# Editing an antibody against a MoaD/ThiS family protein

A lone phenylalanine, set in a loop among arginines and lysines, is the most distinctive residue of this site. The target is a MoaD/ThiS family protein from Candidatus Woesearchaeota, possibly one domain of it, and the binder is an antibody Fv. All structures and binding changes here are computed, not measured.

Target sequence: MNKMQVFIEPNRHINMRFNGSAASLLKKLRLNQDSVLIVKNGKLVTEKERLGERDNIKIMRVFSGG

Starting design: VH: QVQLVQSGAEVKKPGASVKVSCKASGYNLESDYNHWVRQAPGQGLEWMGEIDDKDWELNYNEKFNTRVTMTRDTSTSTVYMELSSLRSEDTAVYYCVLEVLETSDGSKNYWGQGTTVTVSS VL: DIQLTQSPSFLSASVGDRVTITCSASTSVDLIEWYQQKPGKAPKLLIYTTPDPLSGVPSRFSGSGSGTEFTLTISSLQPEDFATYYCHQSGGDLSTFGQGTKLEIK

Predicted structure:
Amino acid sequence: MNKMQVFIEPNRHINMRFNGSAASLLKKLRLNQDSVLIVKNGKLVTEKERLGERDNIKIMRVFSGG
Amino acid sequence: QVQLVQSGAEVKKPGASVKVSCKASGYNLESDYNHWVRQAPGQGLEWMGEIDDKDWELNYNEKFNTRVTMTRDTSTSTVYMELSSLRSEDTAVYYCVLEVLETSDGSKNYWGQGTTVTVSS
Amino acid sequence: DIQLTQSPSFLSASVGDRVTITCSASTSVDLIEWYQQKPGKAPKLLIYTTPDPLSGVPSRFSGSGSGTEFTLTISSLQPEDFATYYCHQSGGDLSTFGQGTKLEIK
Repeated sequence: MNKMQVFIEPNRHINMRFNGSAASLLKKLRLNQDSVLIVKNGKLVTEKERLGERDNIKIMRVFSGG
Repeated sequence: QVQLVQSGAEVKKPGASVKVSCKASGYNLESDYNHWVRQAPGQGLEWMGEIDDKDWELNYNEKFNTRVTMTRDTSTSTVYMELSSLRSEDTAVYYCVLEVLETSDGSKNYWGQGTTVTVSS
Repeated sequence: DIQLTQSPSFLSASVGDRVTITCSASTSVDLIEWYQQKPGKAPKLLIYTTPDPLSGVPSRFSGSGSGTEFTLTISSLQPEDFATYYCHQSGGDLSTFGQGTKLEIK
């Protein structure tokens, strides 16, 4: 199955079907876009980037205290 | 097999409160989000709010914001919805919904069997 | 708040027909889910993201659309498909449902 793989720092892993903008993914995950950086297939992207199946997404926290 | 079992039907008078419970059983997956959705007789689905199990944040539909309280007891895998100041318009079936993002098929939503709440004078 | 308006509200069709249900959003959304609900039962999620139905849902169900306009299509209507269908969005701060489309036997 061709799924989008999402890693959220420090240790959350999600395999999900998704097709939409990075902004929409963050909303689905209940993450604040001002508090994270989004890496698509090894490249930093903005919230406008389109994401879909087969993408590897890493979400990193900005100045996280945790 | 994931099962959500809700408390039984209730009959209430206007002005009273109701508290509906929803217990998750039969699975080992962590819940990401719990929602409550209601449906008045012959009407469509209405989202009431959610509780985020990660940060324990509550998001209520503004229609219910002053009258609804959602709580969670992780030790018993049970969530609760309390609706106060009941009116006849609150007569509905109330569903608990478990949204799980970490599945082999992507996001899945599991629904309880529904709890009928009747508000009559 | 993102309002979802379904069209039509009622649809009468025969077994074997191809049917299409439309969902219009008040502002652009990336994700529309589709649910099926039969009388006395909880809703069942059919499509989490366009175009494909979830595993275990018949392939005759499909979704399409982007922006503000989305459709659910049933390619060859079966007796078990007579139900009420809802579109749903949860990508914003608040989750909203369309008003529903009741699909009846002709």

Numbering is sequential along each chain. Binder residues are marked VH or VL, and unmarked residues belong to the target. Each candidate is made from the best design so far, called the baseline, and compared with it. The first baseline is the starting design, which has no reliable predicted position on the target.

## The CDR-H3 loop

The first candidate combines VH Leu101Gly in CDR-H3 with VL Tyr48Thr in the framework, and is predicted to bind more weakly than the baseline. Both edits shrink a large side chain, which could remove useful packing surface. Neither design docks convincingly, however, so contacts cannot explain the result. The baseline stays.

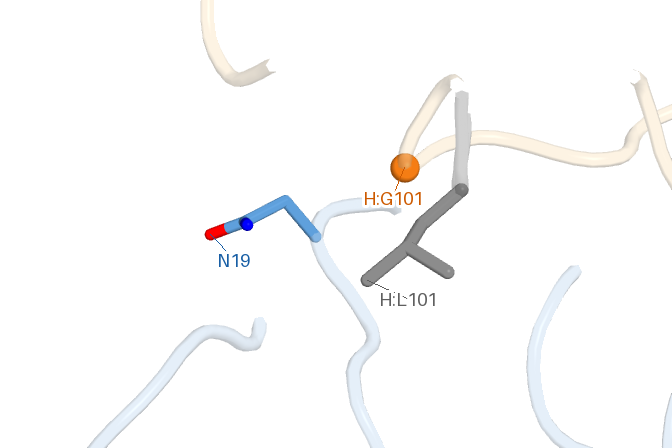
VH Leu101Gly is shown with target Asn19, the old binder laid onto the new pose, with the old side chain gray, the new one orange and target residues blue. Dashes in these pictures mark polar contacts in a single prediction; the text goes by what most predictions agree on, which may be fewer bonds.

With VH Leu101His, VH Thr103Ala and VH Ser104Thr in place, predicted binding falls. These CDR-H3 edits make one position more polar, strip a hydroxyl from another and add a branch to the third. The pose remains uncertain, so no single edit can be blamed, and none is kept.

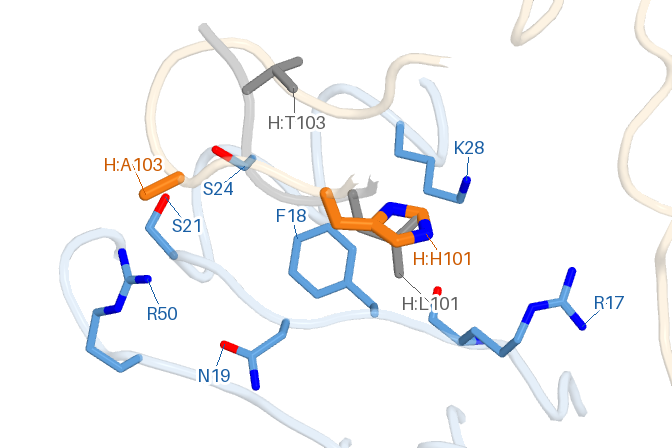
VH Leu101His and Thr103Ala are shown with target residues including Arg17, Phe18 and Lys28, the old binder laid onto the new pose.

Next to the baseline, the VH Ser104Ile variant is expected to bind the target better. The complex now has a pose that can be read, yet the isoleucine makes no lasting contact with the target. Its bulky, branched side chain may help indirectly by restricting the shape of CDR-H3. This candidate becomes the baseline.

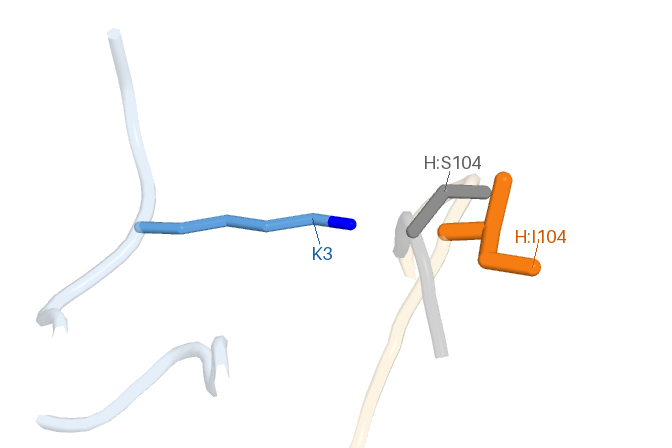
VH Ser104Ile is shown with target Lys3.

## Around Arg30, Ser21 and Ile14

Computationally, the binder carrying VH His35Asp, VL Asp30Gln and VL Leu54Met compares very unfavorably with the baseline. In the baseline, VH His35 grazes Arg30 and VL Leu54 grazes Arg17. VL Asp30, in CDR-L1, does much more: it packs against and hydrogen-bonds to Ser21 and Ser24, and forms a salt bridge with Arg50. Neutral glutamine cannot supply that bridge, but with three edits and no dependable new pose, its share of the loss is unknown. The edits are dropped.

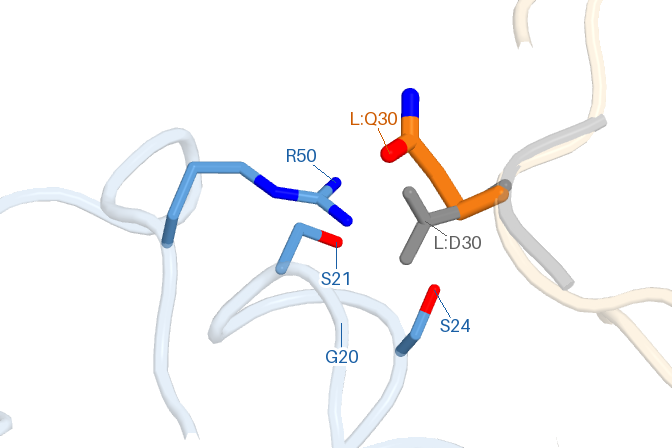
VL Asp30Gln is shown with target Gly20, Ser21, Ser24 and Arg50, the variant laid onto the earlier design's pose.

If VH His35Asp alone were made, binding would probably be severely compromised. An acid near Arg30 sounds attractive, but the light touch of this CDR-H1 histidine gives way to a complex that cannot be placed reliably. Position 35 usually lies near the junction of VH and VL, where a partly buried charge may be costly. The histidine stays.

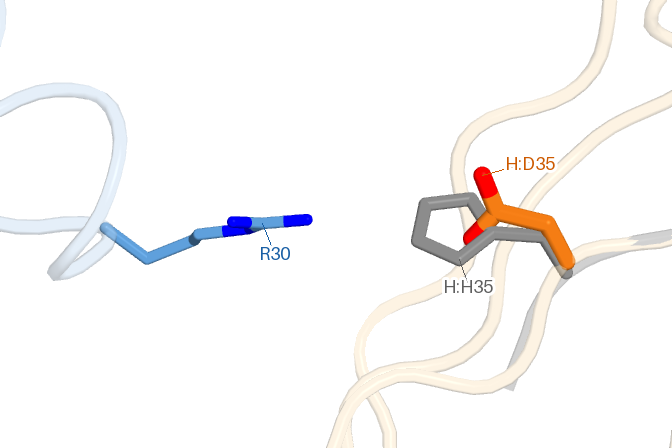
VH His35Asp is shown with target Arg30, the variant laid onto the earlier design's pose.

The candidate with VH Leu101Tyr, VL Leu54Glu and VL Gly91Ala is predicted to bind far more weakly than the baseline. VH Leu101 had rested against Ile14 and Leu29, a natural match of aliphatic side chains, while the two VL residues only brushed Arg17 and Lys27. Tyrosine may fit that patch poorly, though the new pose is too uncertain to tell. The baseline is unchanged.

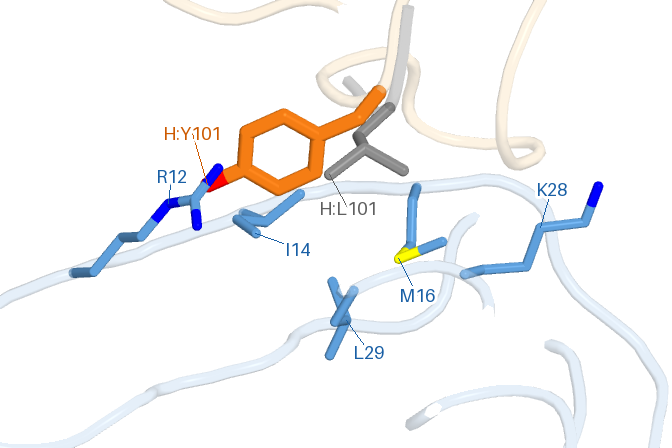
VH Leu101Tyr is shown with target residues including Ile14, Met16 and Leu29, the variant laid onto the earlier design's pose.

With VH Tyr33Phe and VH Thr103Glu in place, predicted binding rises sharply. The CDR-H1 ring still lies against Arg30, although it loses its hydrogen bond to the Leu29 backbone. Position 103 trades a backbone hydrogen bond with Asn15 for a slight contact with Arg17.

Elsewhere, VH Glu102 gains packing on Ile14, VL Thr49 forms a backbone hydrogen bond with Asn19, and VL Thr50 settles against Arg17, while VL Asp30 stops packing on Ser21. The gain may come from this wider reseating and from extra negative charge facing a basic surface. Neither edit can be credited alone, and both enter the baseline.

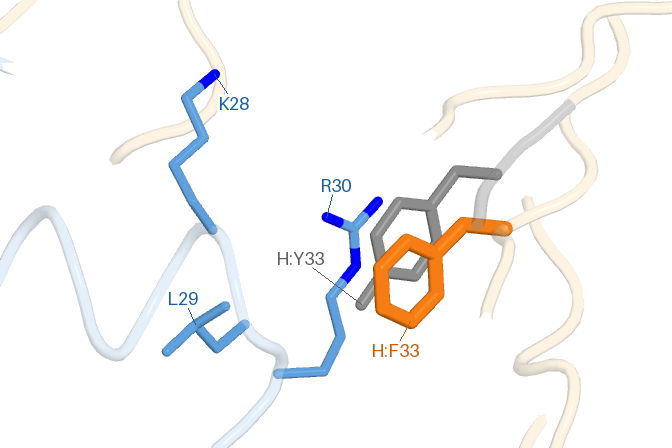
VH Tyr33Phe is shown with target Lys28, Leu29 and Arg30.

## Around Phe18 and Ser24

Next to the baseline, the VL Leu31Asp variant is expected to bind much worse. The CDR-L1 leucine packs against Phe18 and Ser24, whereas aspartate only skims Asn19. VL Thr49 also loses its hydrogen bonds to the backbone of Arg17 and Asn19, and VH Glu102 comes off Ile14. A new salt bridge from VH Glu103 to Arg17 does not compensate, suggesting that nonpolar cover for Phe18 matters more. The leucine stays.

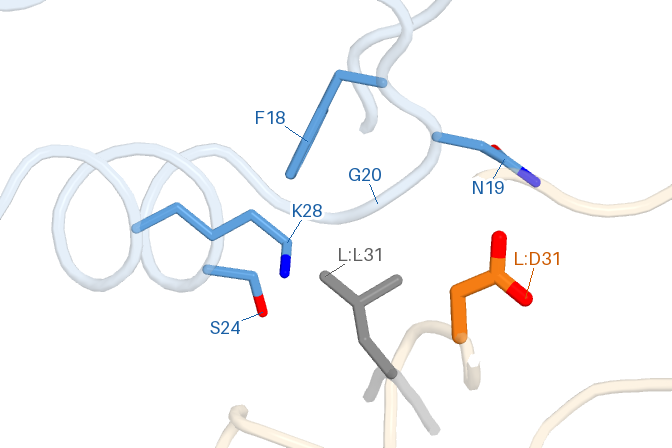
VL Leu31Asp is shown with target Phe18, Asn19, Gly20, Ser24 and Lys28.

Computationally, the binder carrying VH Lys108Gln, VL Leu31Asp and VL Gly91Val compares unfavorably with the baseline. The aspartate again gives up Phe18, and VL Thr50 loses its packing on Arg17 and Phe18. In return, VL Val91 packs on Ser24, VL Asp93 pairs with Lys27, and VH Gln108 just reaches Arg17. These additions may soften the loss, but the candidate is set aside.

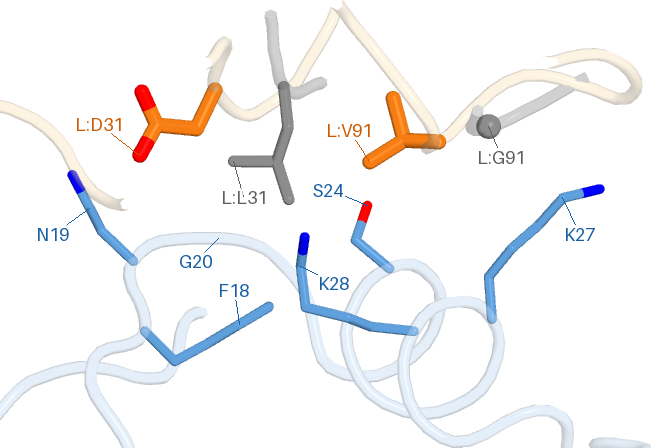
VL Leu31Asp and Gly91Val are shown with target residues including Phe18, Ser24 and Lys27.

If VH Glu30Thr, VH Glu57Thr and VL Leu31Asp were made, binding would probably be compromised. Neither VH position holds a steady contact before or after. VL positions 31 and 50 both release Phe18 again, and VL Thr49 loses its hydrogen bond to Arg17. The contacts do not show why the drop is milder than with the aspartate alone. Nothing is carried forward.

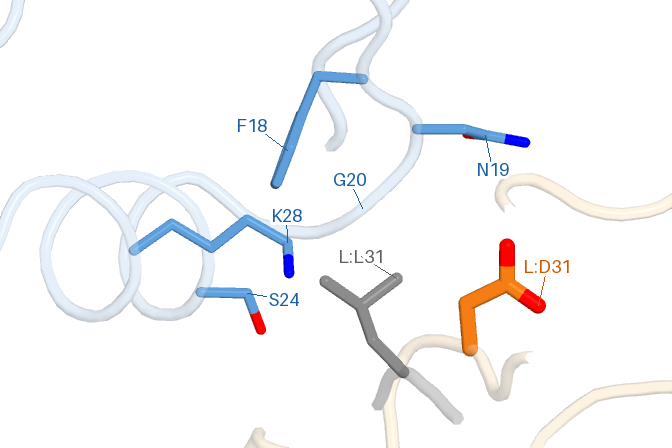
VL Leu31Asp is shown with target residues including Phe18, Asn19 and Ser24.

The candidate pairing VH Gly106Pro with VL Leu31Asp is predicted to bind far more weakly than the baseline. The CDR-H3 proline grazes Arg17, where glycine had no stable contact. This time the aspartate finds partners, hydrogen-bonding to Ser21 and Ser24 and pairing with Arg50. But VL Asp30 loses its bond to the Ser21 backbone, VL Thr49 loses its backbone bonds, and the leucine's packing on Phe18 is gone. The new contacts seem to reflect a shifted binder more than an added grip, and the baseline holds.

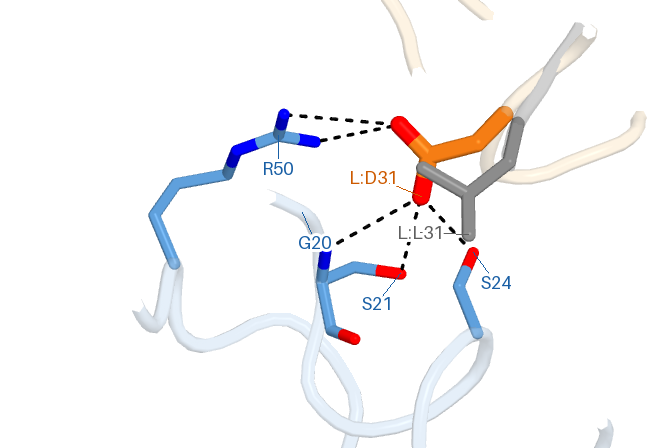
VL Leu31Asp is shown with target Gly20, Ser21, Ser24 and Arg50, the old binder laid onto the new pose.

## The loops facing Arg30 and Arg17

With VH Phe33Lys and VL Asp52Glu in place, predicted binding falls steeply. Lysine still packs on Arg30 but brings a positive charge beside it. Arg30 loses its hydrogen bond with VH His35 and its salt bridge with VH Glu99, which pairs with Lys28 instead. In CDR-L2, glutamate remains as close a like-charged neighbor to Glu53 as aspartate was. Disruption around Arg30 is the likelier cause, and both edits are discarded.

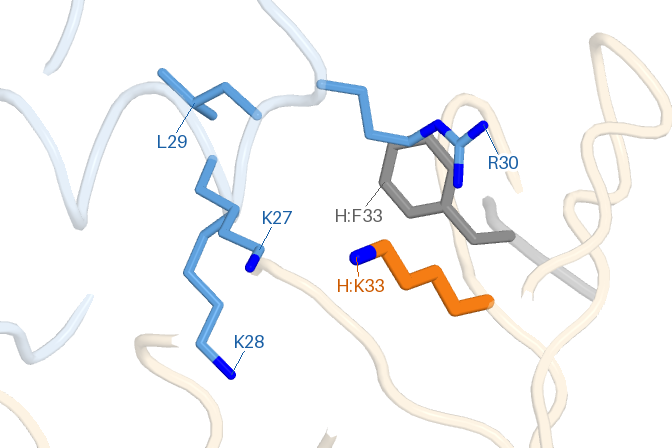
VH Phe33Lys is shown with target Lys27, Lys28, Leu29 and Arg30.

Next to the baseline, the variant with VH His35Phe, VL Thr49Val and VL Gly91Asn is expected to bind much worse. No trustworthy pose emerges. Phenylalanine cannot reproduce the histidine's hydrogen bond to Arg30. Valine resembles threonine in shape but lacks its hydroxyl, at a position that packs on Phe18 and bonds to the Arg17 and Asn19 backbone. Asparagine adds bulk near Lys27. Any of these could contribute, and none is kept.

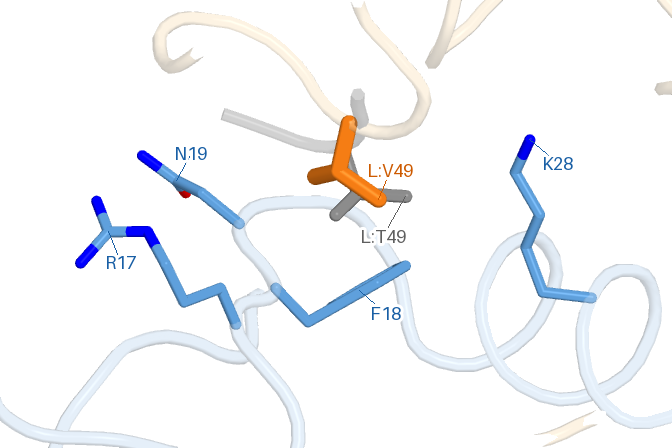
VL Thr49Val is shown with target Arg17, Phe18, Asn19 and Lys28.

Computationally, the binder carrying only VH Gly106Pro compares unfavorably with the baseline. Neither residue holds the target directly, but VH Glu102 loses its packing on Ile14 while VH Glu103 gains a backbone hydrogen bond to Lys3. Proline restricts the backbone far more than glycine and may bend CDR-H3 into a less suitable shape. The glycine stays.

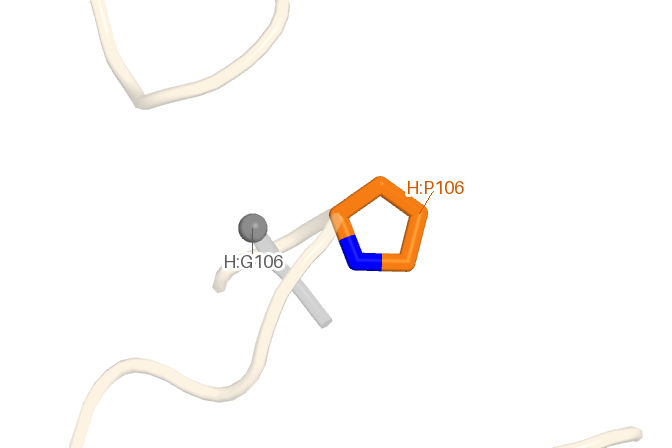
VH Gly106Pro is shown with no target residue close enough to draw.

If VH Asn34Leu, VH Lys108Gln and VL Asp52Lys were made, binding would probably be improved. VL position 52 no longer sets an acid beside Glu53, and it gains a backbone hydrogen bond to Arg17. VH Gln108 sheds a positive charge and lightly touches Arg17, while VH position 34 makes no steady contact in either form. VH Glu99 adds a salt bridge to Lys28. Relief of charge repulsion is a plausible explanation, though no edit is isolated. All three join the baseline.

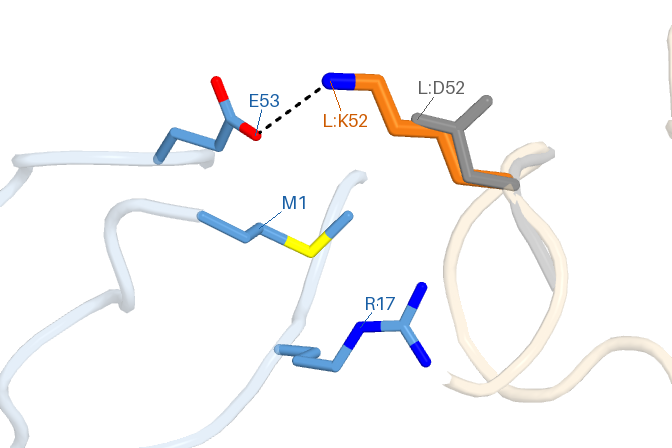
VL Asp52Lys is shown with target Met1, Arg17 and Glu53.

## CDR-H3 and the light chain's CDRs

The candidate with VH Glu102Asp and VL Gly92Asn is predicted to bind far more weakly than the baseline. Aspartate keeps the hydrogen bond to the Asn15 backbone but, being one carbon shorter, no longer packs on Ile14 and Asn15. In CDR-L3, the glycine's backbone hydrogen bond to Lys27 dwindles to a faint touch, and VL Thr49 loses contacts with Arg17, Asn19 and Lys28. Conserving charge seems insufficient when reach or backbone shape changes. The baseline stands.

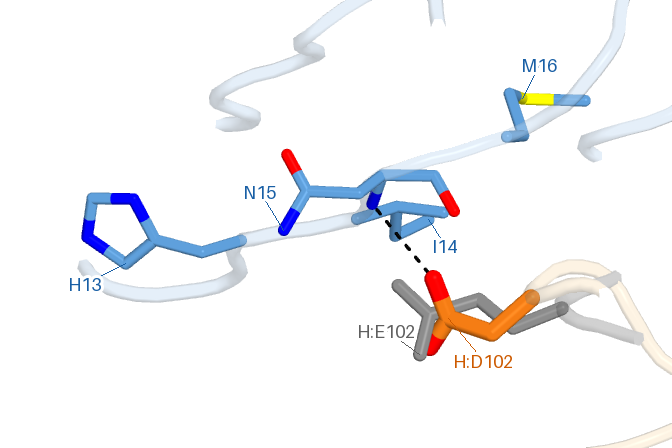
VH Glu102Asp is shown with target His13, Ile14, Asn15 and Met16.

With VH Leu101Phe, VH Gly106Pro and VL Leu31Asp in place, predicted binding falls a long way. The leucines that packed on Ile14 and on Phe18 and Ser24 are both replaced, and the binder no longer docks with any certainty. The proline and aspartate each lowered predicted binding alone, so this says little about phenylalanine. The edits are dropped.

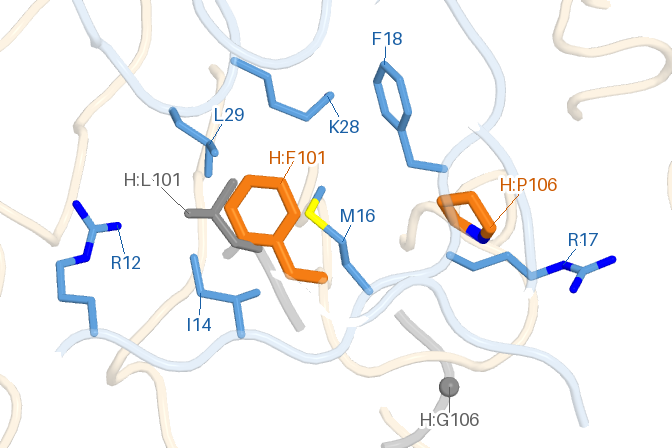
VH Leu101Phe and Gly106Pro are shown with target residues including Ile14, Met16 and Leu29.

Next to the baseline, the variant with VH Gly106Pro and VL Gly92Ser is expected to bind much worse. Serine preserves the backbone hydrogen bond to Lys27, and proline again has no lasting contact. Yet VH Glu102 lets go of Asn15, and VL Leu31 lifts off Ser24. Replacing two flexible glycines may distort the loops that position these residues. The baseline is retained.

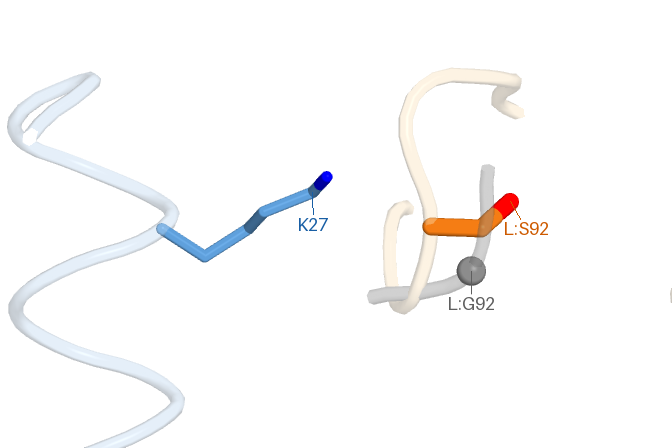
VL Gly92Ser is shown with target Lys27.

## What the target wants

The best design carries VH Tyr33Phe, Asn34Leu, Thr103Glu, Ser104Ile and Lys108Gln, together with VL Asp52Lys. It is predicted to bind far better than the starting design, with moderate confidence in the modelled interface.

Final design: VH: QVQLVQSGAEVKKPGASVKVSCKASGYNLESDFLHWVRQAPGQGLEWMGEIDDKDWELNYNEKFNTRVTMTRDTSTSTVYMELSSLRSEDTAVYYCVLEVLEEIDGSQNYWGQGTTVTVSS VL: DIQLTQSPSFLSASVGDRVTITCSASTSVDLIEWYQQKPGKAPKLLIYTTPKPLSGVPSRFSGSGSGTEFTLTISSLQPEDFATYYCHQSGGDLSTFGQGTKLEIK

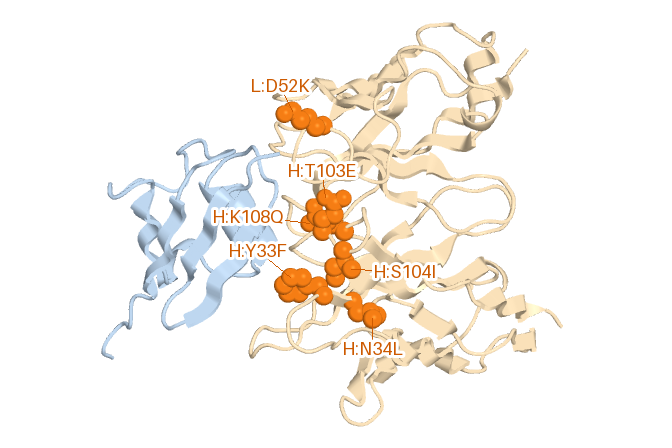
The whole final complex is shown with the target pale blue, the binder pale orange and side chains that differ from the start as orange spheres.

The predictions favor well-placed acids against this basic surface. VH Glu50 and Glu99 pair with Arg30, VH Glu99 and VL Glu33 with Lys28, VH Glu103 with Arg17, and VL Asp30 with Arg50, although several of these positions were never varied. Arg30 is further held by an aromatic ring at VH 33 and a hydrogen-bonding histidine at VH 35.

Between the charges, the predictions favor close packing: leucine at VL 31 against Phe18, and leucine at VH 101 and a full-length glutamate at VH 102 against Ile14. Threonine at VL 49 holds the backbone on either side of Phe18, and the higher-ranked designs keep glycine at VH 106 and VL 92.

The clearest things to avoid, each computed as a single edit, are aspartate at VL 31 or VH 35 and proline at VH 106. Combined edits also argue against a positive charge beside Arg30 or a negative one beside Glu53. In these predictions, a new salt bridge does not make up for losing the packing on Phe18.